Client: A lysine on one of the target's helices sits among aspartates from my antibody Fv. The target is a zinc finger Ogr/Delta-type domain-containing protein from Chroococcidiopsis.

Target sequence: MKQLFSSMTCCPYCGSPITLASAENIYGRKGFGRVWICTKYPDCDAYVGAHQNGSPKGSLANRQLREWRQAAHAAFDPVWQSGKMTRNAAYKWLSQQLGISKSQTHIAMFDLDRCRAVVELMQSYEKNEL

Starting design: VH: QVQLQESGPGLVKPSETLSLTCTVSGFSISKKAWHWVRQAPGKGLEWLGTIYGEGPADYNTPFTSRLTISVDTSKNQFSLKLSSVTAADTAVYYCARPGQLGFDHWGQGTLVTVSS VL: EIVLTQSPDFQSVTPKEKVTITCRASQSVYYYLHWYQQKPDQSPKLLIKHASKLASGIPSRFSGSGSGTDFTLTINSLEAEDAATYYCQQTYDDPDTFGQGTKLEIK

In silico complex, binder last:
């Protein structure tokens, strides 16, 4: 079956339709699953990964936002990956530090300002632990 | 300097709605979560719920049907409404801010008595 | 929810003595256990954060230790002004919970 989820929303950067497609459209190889992607890609470079059931893992992001989300994950994820906290407890703490509800505390949904705030918070957190 | 101050009526009739406001100064309310905690006379501290710069709030389970916490970022305030109160809701009510660890700022507390 | 049980509920103490208060969690809270002091008619005041870190402005006679499920607040050389009720709090998991309190009185 080739009918996958069609976009009912527009790209937040250029307004073009978005669609669910194989990630090979980005990487040139199979094995990376699917993405929600702007139909003007690569001229508009917005995309986000999809879960196996086709739902988006977050909001569409251009290169700059994707890099900042990666930086936010790199700064935060060790808190729970190290076994210091459970993942749920770490996100509860993050939620309270940023003033963002637990249900909305998903780095894959954060804008640039929120991602920057995560990086800054984790730098301050490391100082306090010393 | 960060300060929190509770305000509202100190006396509420049974079955009515208890309404309190916490005014925050010296810190932007949108930058952290904010808590309501209460303490019945002679009793310990009980967490009621948490509000963020944007909703929704998180509530302690016993209060989910009666408690509403809201925020007004333009006034740098957050509020509590507890409906259908009884004498068991008589307590000192505190607003508090989480530090990076623990609750590092508390309001002075306001006693609310539920009585006919 | 995580239950915190303090011991003792009440203690009458002599100035200059060492005082020890314990808090036991019903499950591990790692280091996310904090201590508060509350004097009569006042709001709680953060004493110890993250099991063992002194909060700003707190005298060095206060210290905390422990991790996981067993925690201790220690007051070395008790002062008269330390007469208060002390609460532990966990912030590891929802809902945030407090111990039942330990009241210290001066003899």
């Amino acid at each position: 079956m080739k009918q996958l989820f069609s976009s009912m929303t527009c790209c937040p950067y250029c307004g073009s339709p978005i669609t669910l497609a194989s990630a090979e459209n980005i990487y040139g190889r199979k094995g990376f699953g699917r993405v929600w992607i702007c139909t003007k890609y690569p001229d508009c470079d917005a995309y986000v990964g999809a879960h196996q059931n086709g739902s988006p893992k977050g909001s569409l992001a251009n290169r700059q936002l994707r890099e900042w989300r990666q930086a936010a994950h790199a700064a935060f994820d060790p808190v729970w990956q190290s076994g210091k906290m459970t993942r749920n407890a770490a996100y509860k703490w993050l939620s309270q530090q940023l003033g963002i509800s637990k249900s909305q505390t998903h780095i894959a949904m954060f804008d640039l300002d929120r991602c920057r705030a995560v990086v800054e918070l984790m730098q301050s957190y490391e100082k306090n632990e010393l | 300097q960060v300060q929190l101050q509770e305000s509202g009526p100190g006396l509420v009739k049974p079955s009515e709605t208890l309404s309190l406001t916490c005014t925050v100064s010296g810190f932007s309310i949108s930058k952290k979560a904010w808590h309501w905690v209460r303490q019945a006379p002679g009793k310990g501290l009980e967490w009621l719920g948490t509000i963020y710069g944007e909703g929704p709030a998180d509530y302690n389970t016993p209060f989910t049907s009666r408690l509403t916490i809201s925020v007004d970022t333009s006034k740098n305030q957050f509020s509590l409404k507890l409906s259908s109160v009884t004498a068991a809701d008589t307590a000192v009510y505190y607003c508090a801010r989480p530090g990076q660890l623990g609750f590092d700022h508390w309001g002075q507390g306001t006693l609310v008595t539920v009585s006919s | 929810e995580i239950v915190l049980t303090q011991s003792p509920d009440f203690q009458s103490v002599t100035p200059k003595e060492k005082v020890t208060i314990t808090c036991r969690a019903s499950q591990s809270v790692y280091y996310y256990l904090h201590w508060y002091q509350q004097k009569p008619d006042q709001s709680p005041k953060l004493l110890i954060k993250h099991a063992s870190k002194l909060a700003s402005g707190i005298p060095s006679r206060f210290s905390g230790s422990g991790s996981g499920t067993d925690f201790t607040l220690t007051i070395n050389s008790l002062e008269a002004e330390d007469a208060a009720t002390y609460y532990c709090q966990q912030t590891y998991d929802d809902p945030d919970t407090f111990g039942q309190g330990t009241k210290l009185e001066i003899k």

How does the antibody sit around that lysine?

Consultant: Everything I say about binding rests on prediction, with structures and outcomes alike computed rather than measured. HC and LC mark the antibody's heavy and light chains, unprefixed residues are the target's, and each chain is numbered sequentially.

Your lysine is K92. It forms salt bridges with LC D94 and LC D96 and a backbone hydrogen bond with LC T91. The heavy chain meets W93, Q96 and Q97 along the same helix, then the loop from G99 to S101.

Client: What does LC Y32→L do?

Consultant: The variant ranks higher and becomes the best design so far. In CDR-L1, leucine rests against M85 just as tyrosine does. A compact aliphatic group may suit the methionine better, though the contacts alone don't explain the gain.

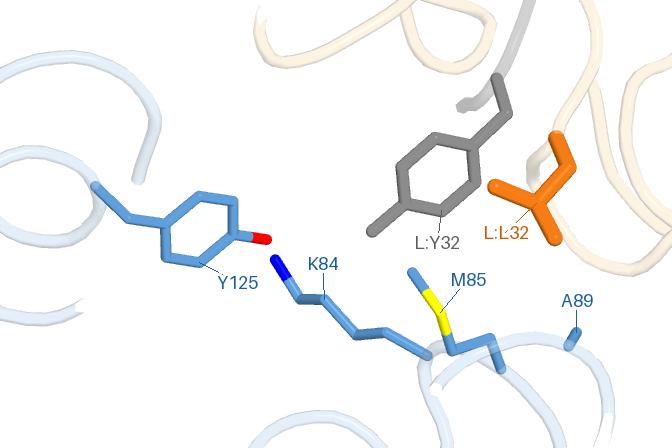
LC Y32→L near M85 and A89, with the old side chain gray, the new one orange and target residues blue. Each close-up shows one of several predicted models, with close polar atoms joined by dashes; only those that persist from model to model count as bonds in the text.

Client: And HC E54→R together with LC D94→S?

Consultant: That ranks lower. Either residue at HC 54 only grazes G99, but serine in CDR-L3 gives up the salt bridges to K92 and K102. New contacts elsewhere, LC Y31 with K84 and LC H50 with L130, don't make up the difference. The lost charge pairing is the likelier cause, although neither substitution is tested alone.

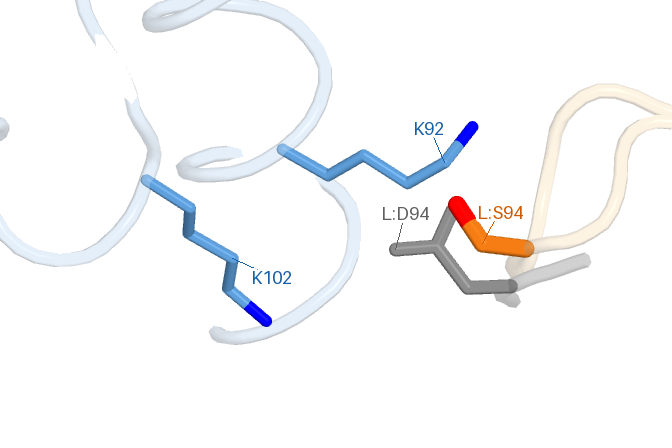
LC D94→S beside target K92 and K102.

Client: What about HC E54→N with HC G99→L?

Consultant: It ranks far lower, and no reliable binding arrangement is predicted. HC E54 hardly reaches the target, whereas HC G99 in CDR-H3 makes a backbone hydrogen bond to Q97. Leucine may not fit where glycine comes so close, but the pair shares the result.

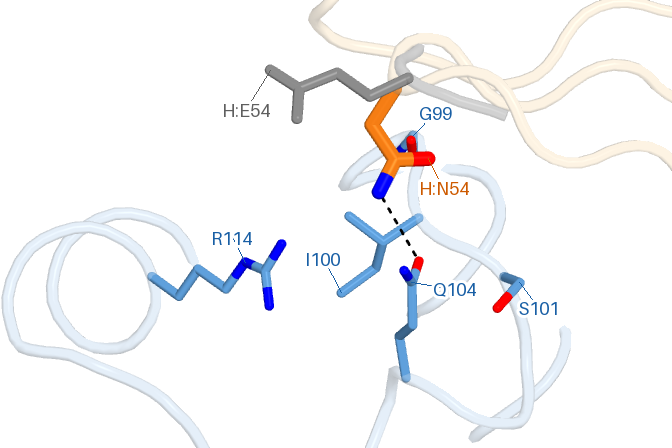
HC E54→N near target G99, I100 and S101.

Client: Suppose LC H50→Y is combined with LC T91→Y.

Consultant: This variant falls far lower, with no dependable model of the complex. LC H50 has no lasting target contact, while LC T91 bonds to K92 through its backbone. A bulky ring there might crowd the helix, though I can't separate the two substitutions.

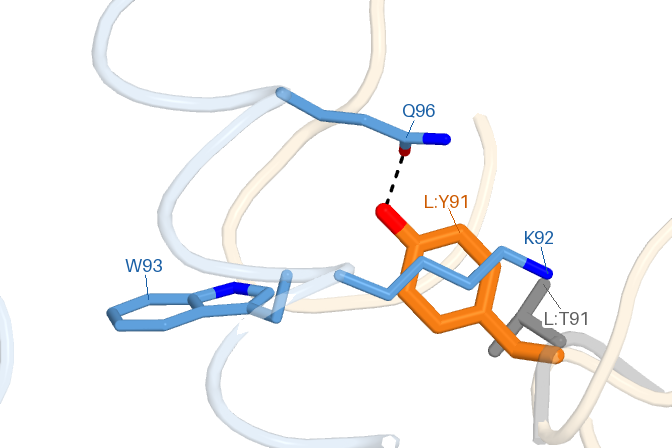
LC T91→Y with target K92, W93 and Q96.

Client: How does HC Y52→R fare?

Consultant: Far lower than the best design so far. This CDR-H2 tyrosine lies against S95, G99, I100 and S101, and with arginine the antibody's placement becomes uncertain. A flexible, charged chain is presumably a poor replacement for a flat ring on that loop.

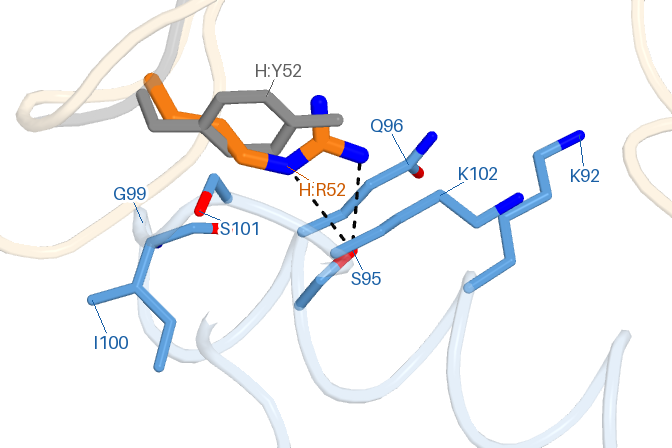
HC Y52→R beside target S95, G99, I100 and S101.

Client: What happens with LC D93→W?

Consultant: The ranking goes lower. Both residues make a backbone hydrogen bond from CDR-L3 to K92, so the contacts leave this unexplained. Removing a negative charge near the lysine may matter, as may the added bulk.

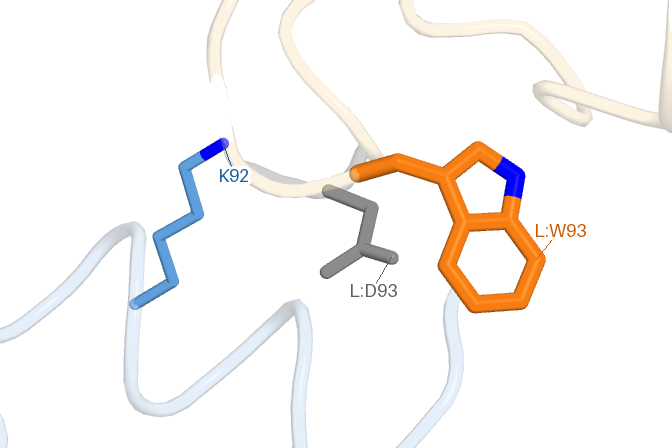
LC D93→W next to target K92.

Client: And HC Y52→F?

Consultant: It ranks far lower, and the complex can't be modelled with confidence. Phenylalanine keeps the ring that covers S95 and the adjoining loop, lacking only the hydroxyl. That suggests the polar tip matters, although no specific hydrogen bond accounts for it.

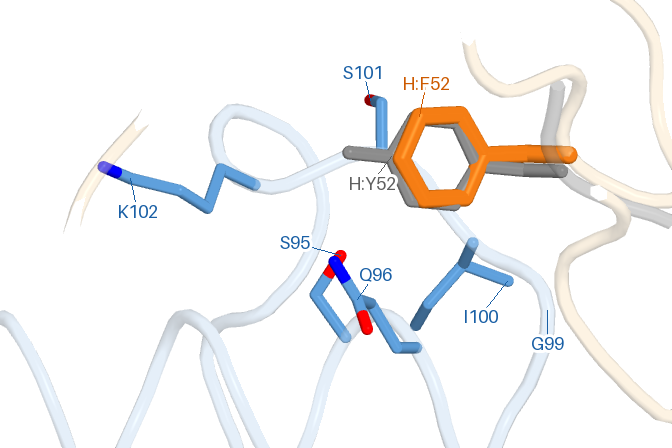
HC Y52→F with target S95, G99, I100 and S101.

Client: What comes of HC Q100→Y?

Consultant: This one ranks far higher and joins LC L32 in the best design so far. Glutamine in CDR-H3 has a backbone hydrogen bond to W93, a hydrogen bond to S124, and contact with Y125 and E129. Tyrosine keeps all of these and also lies against L121, S124 and N128. Nearby, HC L101 now meets Y125, and LC K53 gains a salt bridge to E129. The broad ring probably covers this helical face more fully while still offering a polar group.

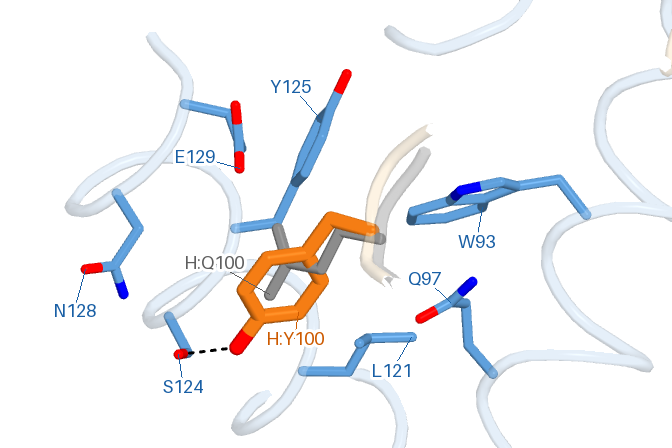
HC Q100→Y among target W93, L121, S124, Y125, N128 and E129.

Client: How about HC Y52→V plus LC K53→N?

Consultant: The pair ranks far lower and yields no trustworthy complex. Valine removes the ring from the G99 to S101 loop, and asparagine removes the CDR-L2 charge that pairs with E129. Given the other HC 52 variants, valine could be enough to explain it, but both may contribute.

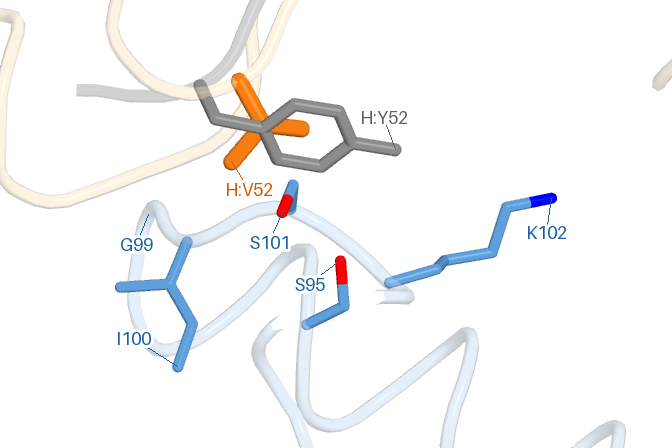
HC Y52→V near target S95, G99, I100 and S101.

Client: Take HC Y100→P with LC Y92→T.

Consultant: That lands far lower. Proline retains the backbone bond to W93 and contact with Y125 and E129, but loses L121, S124 and N128, and the salt bridge from LC K53 to E129 goes too. In CDR-L3, tyrosine rests on T86 and A89, while threonine merely brushes A89 and K92. Packing thins at both sites, so I can't assign the loss to one.

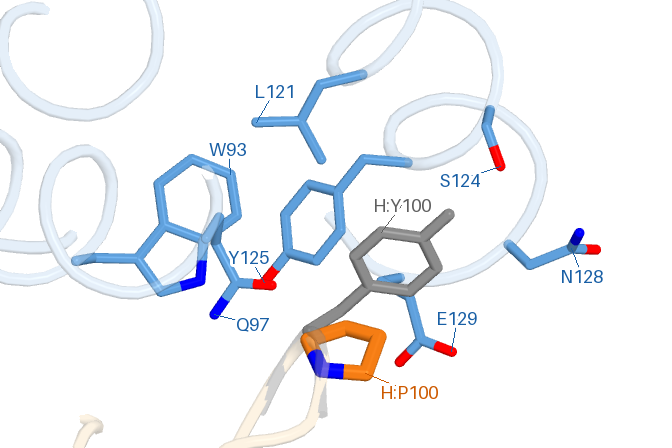
HC Y100→P with target W93, L121, S124 and Y125.

Client: Where does HC K32→S rank?

Consultant: Far lower, with no convincing placement on the target. The CDR-H1 lysine hydrogen-bonds to Q97, and serine is probably too short to reach it.

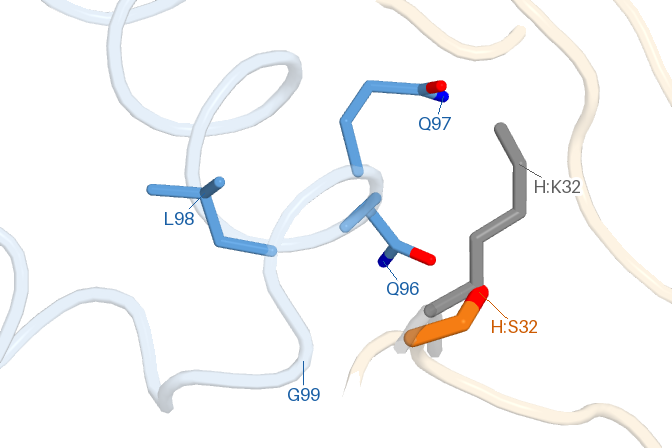
HC K32→S beside target Q96 and Q97.

Client: And LC Y31→S?

Consultant: The ranking is about level, so tyrosine stays. Its ring leans on K84 from CDR-L1, whereas serine makes no consistent contact. That bit of packing appears dispensable.

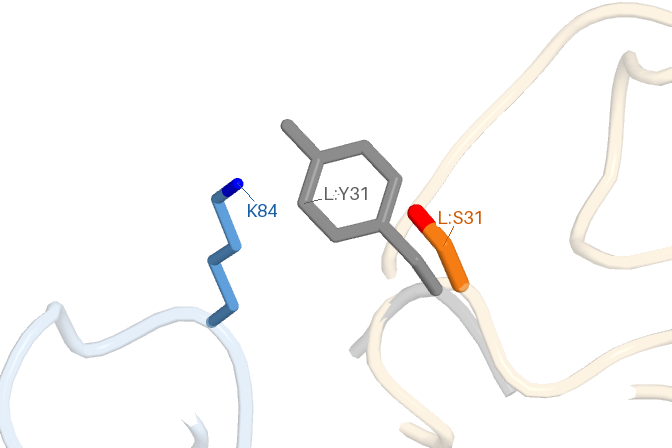
LC Y31→S near target K84.

Client: What does HC Y100→L give?

Consultant: A variant that ranks far lower. Leucine keeps only the backbone bond to W93, losing the hydrogen bond to S124 and the packing from L121 to E129. Hydrophobic character alone seems insufficient here, and tyrosine's reach, flat shape or hydroxyl is likely what counts.

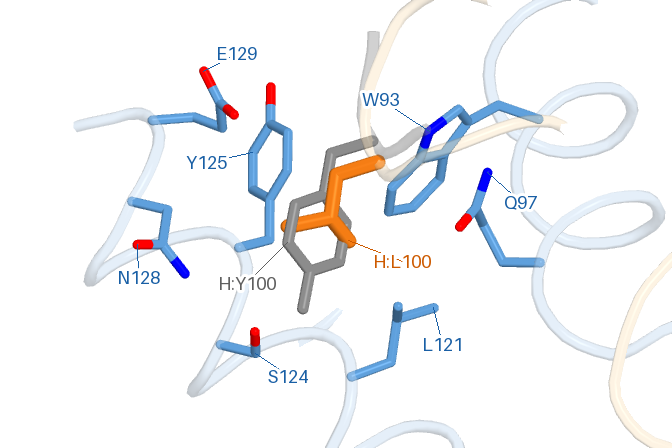
HC Y100→L among target W93, S124, Y125 and E129.

Client: What about HC L101→F with LC Y92→D?

Consultant: Together they rank higher, and both are carried forward. Leucine in CDR-H3 touches Y125, while phenylalanine contacts W93 as well. Aspartate gives up tyrosine's packing against T86 and A89 and only skims A89 and K92. HC Y100 also loses its packing with L121, S124 and N128, so not all of that coverage seems essential. The aromatic cluster may outweigh these losses, or extra negative charge near K92 may help, but neither substitution is isolated.

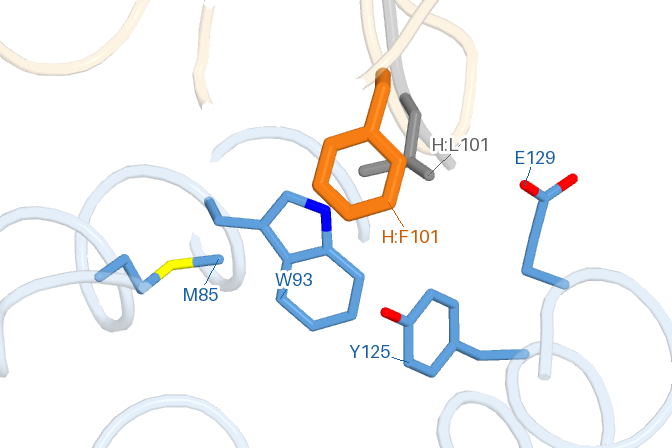
HC L101→F with target W93 and Y125.

Client: And LC Y30→R?

Consultant: It ranks about the same and isn't kept. Arginine preserves this CDR-L1 position's contacts with K84, M85 and T86 and adds a hydrogen bond to the G83 backbone. The bond brings no evident benefit, perhaps because water can satisfy those groups equally well.

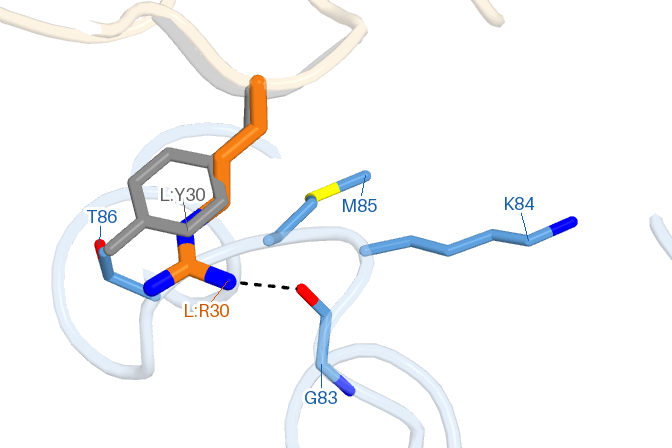
LC Y30→R along target G83, K84, M85 and T86.

Client: Which design is best overall?

Consultant: The one carrying HC Q100→Y, HC L101→F, LC Y32→L and LC Y92→D. It ranks far higher than the start, and its interface is predicted with confidence.

Its sequence: VH: QVQLQESGPGLVKPSETLSLTCTVSGFSISKKAWHWVRQAPGKGLEWLGTIYGEGPADYNTPFTSRLTISVDTSKNQFSLKLSSVTAADTAVYYCARPGYFGFDHWGQGTLVTVSS VL: EIVLTQSPDFQSVTPKEKVTITCRASQSVYYLLHWYQQKPDQSPKLLIKHASKLASGIPSRFSGSGSGTDFTLTINSLEAEDAATYYCQQTDDDPDTFGQGTKLEIK

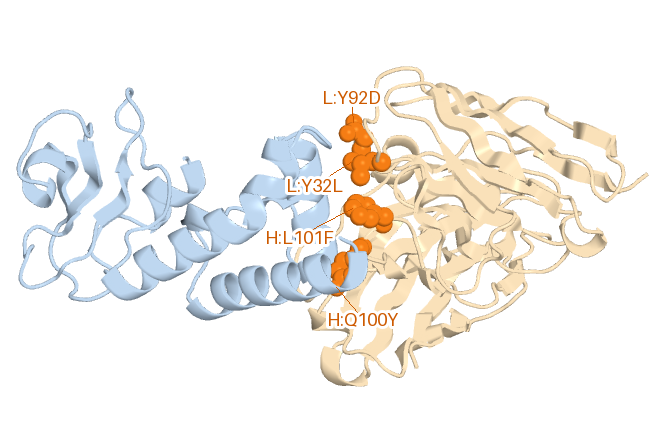
The whole final complex, with the target pale blue, the antibody pale orange and side chains that differ from the start as orange spheres.

Client: So what does this target want from a binder?

Consultant: The predictions favor aromatics against the helical patch around W93 and Y125: tyrosine at HC 100, which also bonds to S124, and possibly phenylalanine at HC 101. They favor tyrosine specifically at HC 52, over the G99 to S101 loop, and the long donor lysine at HC 32 for Q97. Acidic residues at LC 94, LC 96 and HC 58 complement the K92 and K102 area, and leucine at LC 32 suits M85. LC 30 and LC 31 tolerate the substitutions tried.

They disfavor replacing HC Y52, even with phenylalanine, shortening HC K32 to serine, and placing leucine at HC 100 or tryptophan at LC 93. On the weaker evidence of paired substitutions, they also argue against adding bulk at HC G99 or LC T91, where the backbone bonds to the target, and against removing the charge of LC D94.